Nanobody design against a TrmB N-terminal domain-containing protein

The target was the transcription regulator TrmB N-terminal domain-containing protein from Sulfolobaceae.

Target sequence: MNSLTGGFTEMRKNTPAKIMKLLESGPKSAGEIASVLNIQSKEVYPCVRRLVKWGFVEAEGTANLRIYRLTDKYYQFKEYAERANLSDAISELEKILKRKLTNDEIYALVWLRVRLWRQ

Starting nanobody, numbered sequentially along the chain: QVQLVESGGGLVRTGGSLRLSCAASGSKSKFYTFKWYRQAPGLQREWIATISFDSTTEYASSVEGRFTGSRENEETVYLYLNNLEPEDTAVYYCEVRDLITMKSYWGQGTQVTVSS

Here is the predicted structure of the unmutated complex.
Amino acid sequence: MNSLTGGFTEMRKNTPAKIMKLLESGPKSAGEIASVLNIQSKEVYPCVRRLVKWGFVEAEGTANLRIYRLTDKYYQFKEYAERANLSDAISELEKILKRKLTNDEIYALVWLRVRLWRQ
Amino acid sequence: QVQLVESGGGLVRTGGSLRLSCAASGSKSKFYTFKWYRQAPGLQREWIATISFDSTTEYASSVEGRFTGSRENEETVYLYLNNLEPEDTAVYYCEVRDLITMKSYWGQGTQVTVSS
Repeated sequence: MNSLTGGFTEMRKNTPAKIMKLLESGPKSAGEIASVLNIQSKEVYPCVRRLVKWGFVEAEGTANLRIYRLTDKYYQFKEYAERANLSDAISELEKILKRKLTNDEIYALVWLRVRLWRQ
Repeated sequence: QVQLVESGGGLVRTGGSLRLSCAASGSKSKFYTFKWYRQAPGLQREWIATISFDSTTEYASSVEGRFTGSRENEETVYLYLNNLEPEDTAVYYCEVRDLITMKSYWGQGTQVTVSS
């Protein structure tokens, strides 16, 4: 297990994908996520904050009892990230949502494609 | 229309260093992955480095530890070539892949020549 200083940058690149895959089996606290991934709880929080910002993860409860779960948005974006052409996927998502995707949402979609399933 | 401009090649002595750059322009997309290749005379083009859209880097074993890629911004990357040897003499090519359209674009190449 790497410390905060040794593994922090590498964890940010891969850990959000591991967290999302883990949460597909059900909601979990930061402590549970940390235990399964064999990392410190404080290494989990930056990752889940990014996932919450993207709308892929939502939190319930108070600070020490907080539970994280995947959202419908995550599953919708995941399905479209698997398409061969993201330009078409973006267009279809925008029709469904009846709005333009934000730059953060487009980044998240590209990130899902590259880091979750393909490189 | 995406246009690539490569630069930084030249003649250098063994043990020297160069910085190559690759700049992509002409598109509003900012989701590019850059790859560096090289081709020595009479040989096939060889992949040497990838600089992903999120700045993650990978290197071929032949250059790892000597070459370093970095991303300046969404449209520009560098490849630092250190401890150059005559075997590094080649034309160095940049490829950019637009991750939204899945289209790839190539530069014209920049010559690196390493003398003994």

All structures and outcomes here were computed from models of the complex, and none was measured.

The first round made the change T56Y in the binder's CDR2, where Thr56 had hydrogen-bonded to the target's Arg115. The variant ranked higher than the starting design and became the parent. The pose shifted, and Tyr56 lay against Lys13 in a target loop. An aromatic ring can cover the long hydrocarbon stem of a lysine, which may have outweighed the lost hydrogen bond.

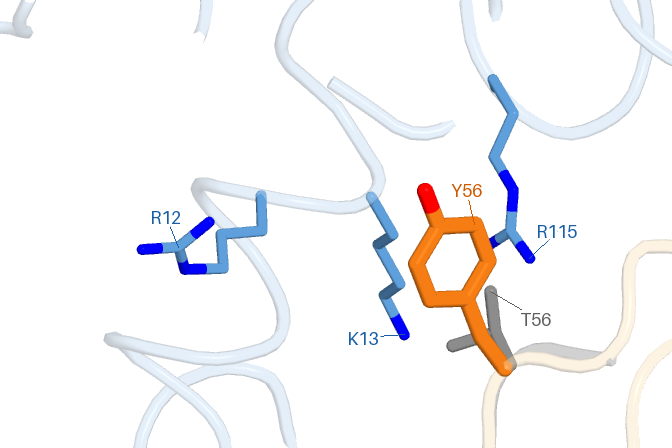
T56Y near target Arg12, Lys13 and Arg115, with the old binder laid onto the new pose, the old side chain gray, the new one orange and target residues blue. Each close-up shows one of several predicted models, with close polar atoms joined by dashes; only those that persist from model to model count as bonds in the text.

Round two tried S52A/F53Y, also in CDR2. Ser52 had hydrogen-bonded to target Arg115, and Phe53 had rested on Tyr107, Val110, Trp111 and Val114 of a target helix. The pair scored far below the parent, and the binder could not be placed reliably. Either removing the serine's hydroxyl or adding one at a hydrophobic patch could have been responsible.

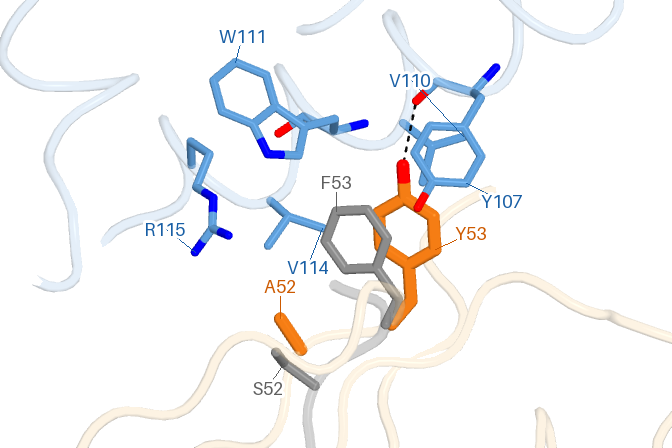
S52A/F53Y with target Tyr107, Val110, Trp111, Val114 and Arg115.

F53I/L99I altered the same phenylalanine along with Leu99 in CDR3, which had touched target Val110. This design ranked much lower, with no dependable model of the complex. Both changes kept a hydrophobic side chain, suggesting that shape mattered at one or both positions.

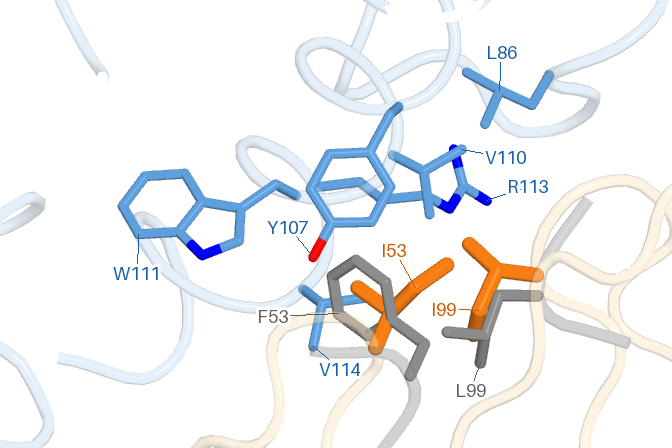
F53I/L99I with target Leu86, Tyr107, Val110, Trp111, Arg113 and Val114.

In round four, F31D replaced a CDR1 ring that had sat against the target's Ile106, Tyr107 and Val110. It was predicted to impair binding severely, and the binder's position became uncertain. Aspartate is short and charged, so it probably could neither cover this nonpolar surface nor tolerate burial against it.

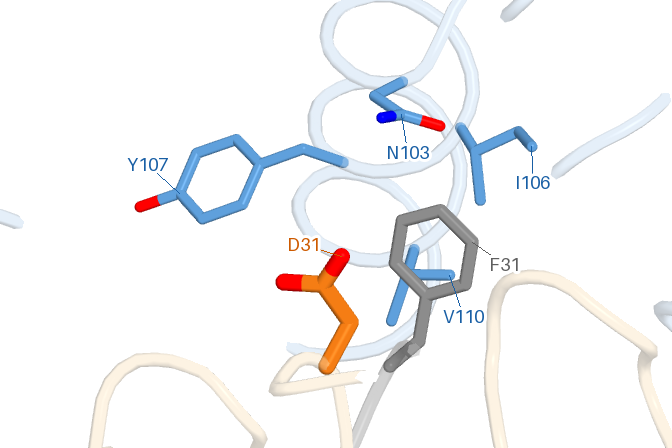
F31D with target Asn103, Ile106, Tyr107 and Val110.

F31Q/L99R came next, changing two binder residues that shared a contact with target Val110. The result scored well below the parent and yielded no trustworthy pose. Polar and charged groups presumably suited the hydrophobic helix face poorly, though the two effects could not be separated.

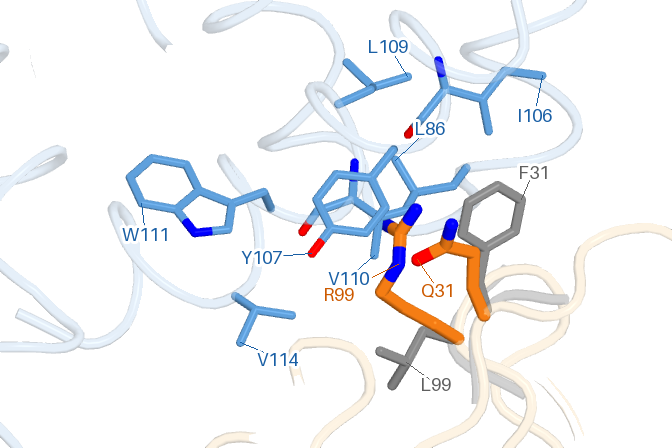
F31Q/L99R laid onto the earlier design's pose, with target Leu86, Ile106, Tyr107, Val110, Trp111 and Val114.

Round six combined K28S in CDR1 with M102E in CDR3. Neither original residue had held a consistent contact with the target. The variant ranked far higher, and both changes were carried forward in the new parent. In a shifted pose, Glu102 formed salt bridges with target Arg113 and Arg118, Ser28 stayed unengaged, and the binder's Phe31 lost its contact with target Val110. Placing an acid beside these arginines is the likeliest explanation, although M102E was never tested alone.

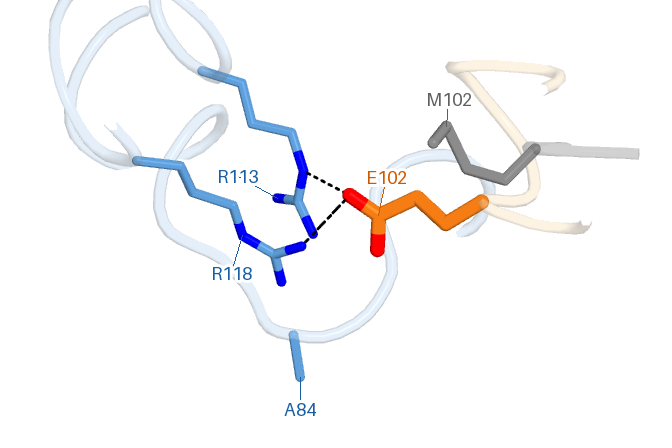
M102E with target Ala84, Arg113 and Arg118.

F53Y/I100L revisited the ring on the target's hydrophobic patch and changed Ile100 in CDR3, which had leaned on target Ser87 and Ile90. It scored far below the new parent, without a reliable pose. Tyr53 had now appeared in two much lower-ranked designs, hinting that its hydroxyl was unwelcome, but each time a second change came with it.

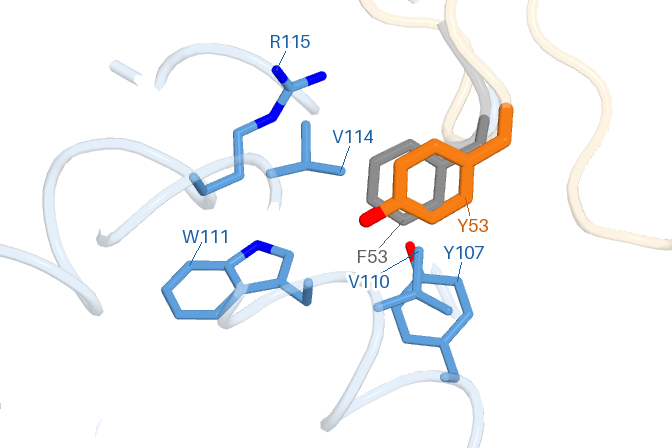
F53Y with target Tyr107, Val110, Trp111, Val114 and Arg115.

The eighth round, I100V/E102R, shortened the binder's contact with target Ser87 and Ile90 and reversed the charge that had paired with target Arg113 and Arg118. Predicted binding was greatly impaired, and no convincing complex emerged. Repulsion between Arg102 and the target's arginines is a plausible cause, with the smaller valine possibly adding to the loss.

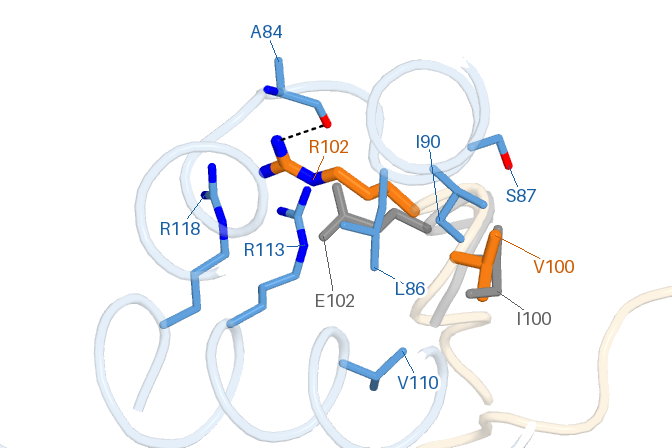
I100V/E102R with target Leu86, Ser87, Ile90, Arg113 and Arg118.

D54Y/Y56E moved the acid and the ring within CDR2. In the parent, Asp54 had made a salt bridge with target Arg115, and Tyr56 had lain along target Arg12 and Lys13. The exchange ranked far lower. After a shift in pose, Tyr54 touched target Trp111 and Arg115 and hydrogen-bonded to the latter, while Glu56 took over the salt bridge. These contacts apparently did not make up for the original arrangement, perhaps because the ring on the target loop was gone.

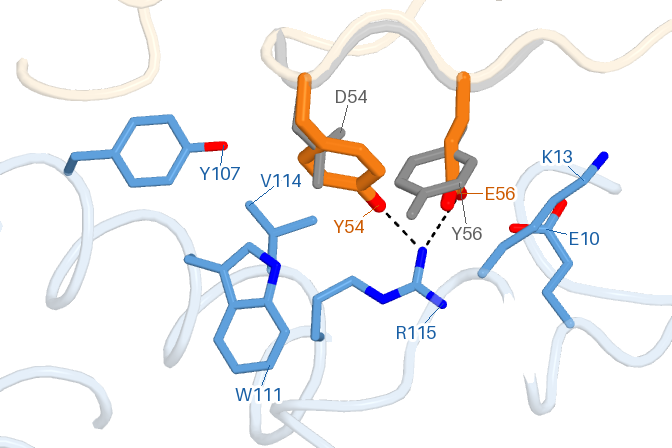
D54Y/Y56E, with the old binder laid onto the new pose, near target Lys13, Tyr107, Trp111, Val114 and Arg115.

Round ten made F31L/L99F, where Phe31 had contacted target Ile106 and Tyr107 and Leu99 had contacted target Val110. The design scored much below the parent. Yet Leu31 reached all of those target residues, Phe99 touched Val110 and Val114, and the binder's Asp54 gained a hydrogen bond and close contact with target Trp111. The pose had moved, and the binder's Ile100 no longer met target Ser87. The new contacts may have come at the expense of overall fit.

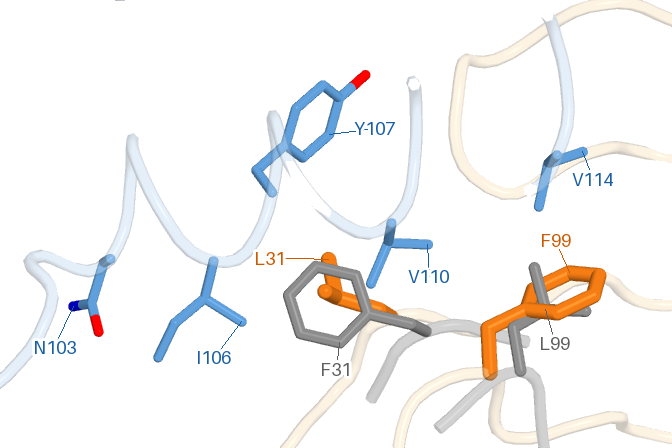
F31L/L99F with target Asn103, Ile106, Tyr107, Val110 and Val114.

L99I was then tested alone, at the leucine resting on target Val110. Even this conservative change ranked far lower. Ile99 still touched Val110, so the contacts do not explain the drop. Isoleucine branches closer to the backbone, which may have compromised the local fit or the shape of CDR3.

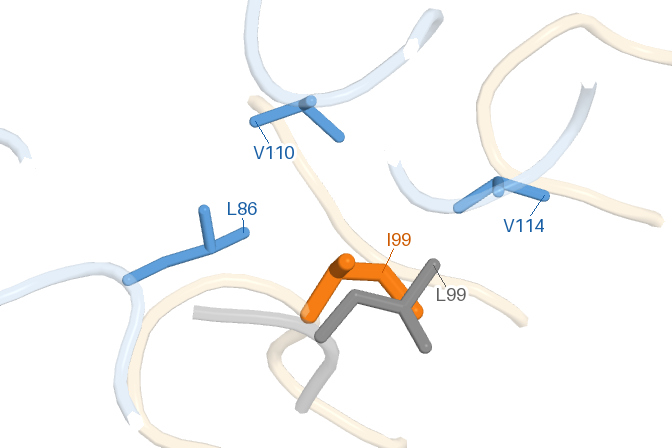
L99I with target Leu86, Val110 and Val114.

In round twelve, S52V/L99F replaced the serine bonded to target Arg115 and the leucine on target Val110. A large impairment of binding was predicted, and the pose was unresolved. Valine cannot make the serine's side-chain hydrogen bond, and Phe99 had already featured in a far lower-scoring design, so either could have contributed.

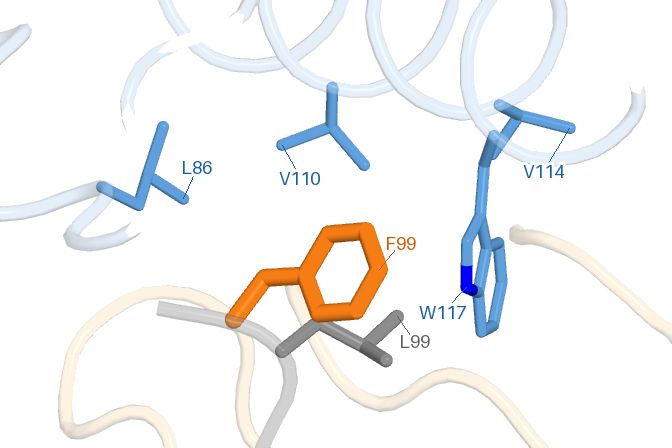
L99F with target Leu86, Val110, Val114 and Trp117.

F31D/L99V changed the ring against target Ile106 and Tyr107 and, again, the leucine on Val110. It fell far below the parent in rank. In a shifted pose, Asp31 had no lasting contact, while Val99 still reached target Val110. The binder's Asp54 picked up target Trp111 and its Tyr56 met Arg115, but its Ile100 lost target Ser87 and Ile90, and its Glu102 lost Arg118. Removing the ring, which had been costly on its own earlier, probably helped unseat the binder.

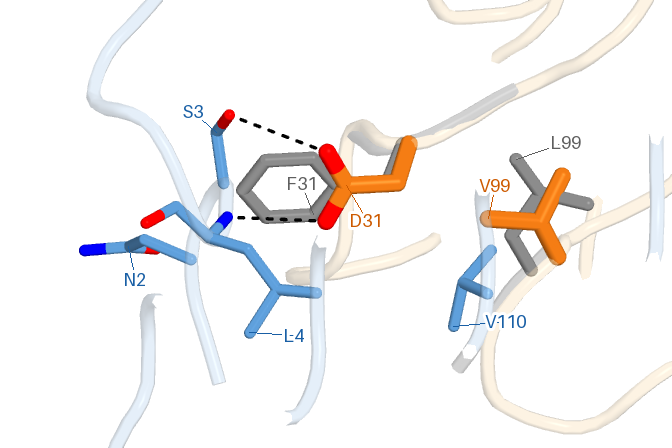
F31D/L99V, with the old binder laid onto the new pose, near target Asn2, Ser3, Leu4 and Val110.

Round fourteen made T57N at a CDR2 position with no persistent target contact. The variant scored below the parent. Asn57 did not engage the target either, but the pose shifted, bringing the binder's Asp54 against target Trp111 and breaking the salt bridge from its Glu102 to target Arg118. The effect was presumably indirect, perhaps through the conformation of CDR2.

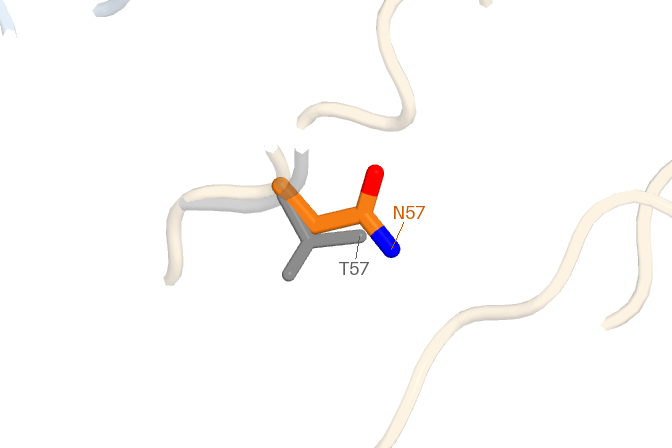
T57N, with the old binder laid onto the new pose and no target residue close enough to draw.

E58Y/I100V followed. Glu58 in CDR2 had formed a salt bridge with target Lys13, and Ile100 had sat against target Ser87 and Ile90. The pair ranked lower. With the pose altered, Tyr58 only grazed target Arg115, and Val100 made a backbone hydrogen bond to target Ser87 in place of the isoleucine's packing. Losing the charge pair, the hydrophobic contact or both could account for the decline.

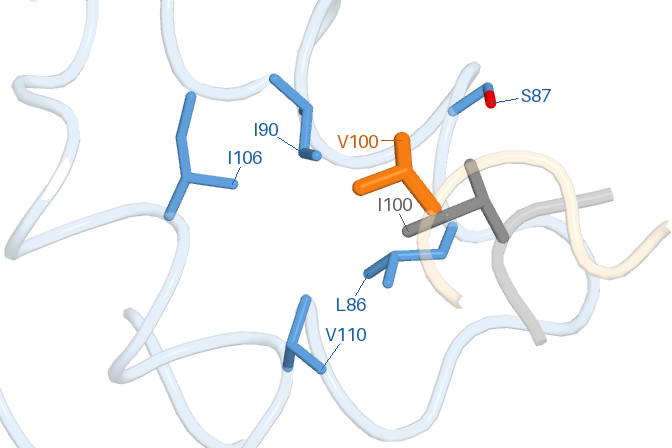
I100V with target Leu86, Ser87, Ile90, Ile106 and Val110.

Round sixteen tried K30R/T33D in CDR1, where neither Lys30 nor Thr33 had been in regular contact with the target. The variant scored above the parent, and both changes were kept. The pose shifted, and Arg30 formed a salt bridge with target Asp104, hydrogen-bonded to the side chain and backbone of Asn103, and lay against Asn103 and Tyr107. Asp33 made no consistent contact. Arginine's broad, flat head can donate several hydrogen bonds at once and probably suited this polar end of the helix, but the pairing leaves the credit uncertain.

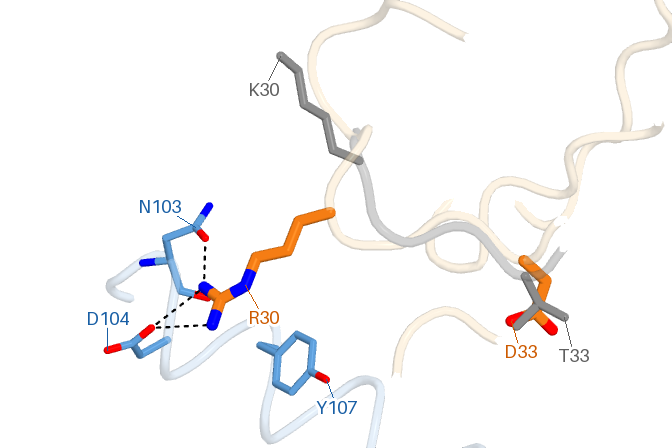
K30R/T33D with target Asn103, Asp104 and Tyr107.

This was the best design overall, carrying K28S/K30R/T33D/T56Y/M102E. It ranked far higher than the starting nanobody, and its interface was predicted with confidence.

Final sequence: QVQLVESGGGLVRTGGSLRLSCAASGSSSRFYDFKWYRQAPGLQREWIATISFDSYTEYASSVEGRFTGSRENEETVYLYLNNLEPEDTAVYYCEVRDLITEKSYWGQGTQVTVSS

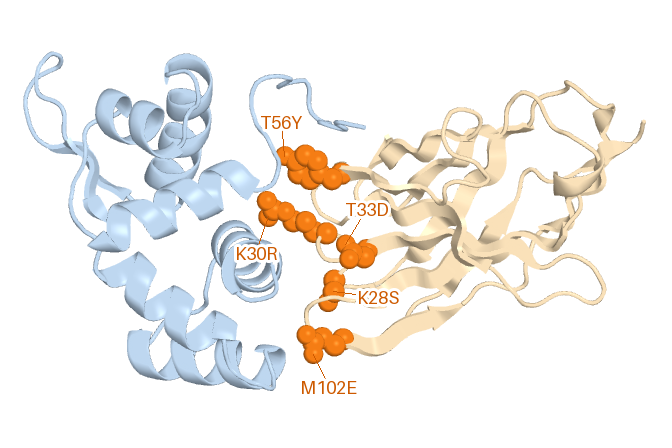
The whole final complex, with the target pale blue, the binder pale orange and side chains that differ from the start as orange spheres.

The predictions favor a closely fitted hydrophobic center on the target's Ile106, Tyr107, Val110, Trp111 and Val114, supplied by the binder's Phe31, Phe53 and Leu99, with its Ile100 beside target Ser87. Every design that altered one of these four binder residues ranked lower, although only F31D and L99I were tested alone. Charged or polar replacements there are best avoided, and even similar hydrophobic ones should not be assumed safe.

Around that center, the models favor complementary polar groups on the binder: an acid at 102 for target Arg113 and Arg118, Ser52 and Asp54 for target Arg115, a ring at 56 and an acid at 58 for target Lys13, and arginine at 30 for target Asn103 and Asp104. Apart from Tyr56, these preferences rest on paired changes. The predictions argue against a positive charge at 102, exchanging the acid and ring at 54 and 56, or treating a noncontacting residue such as Thr57 as free to change. The computed gains came from changes at the rim that left the central side chains in place.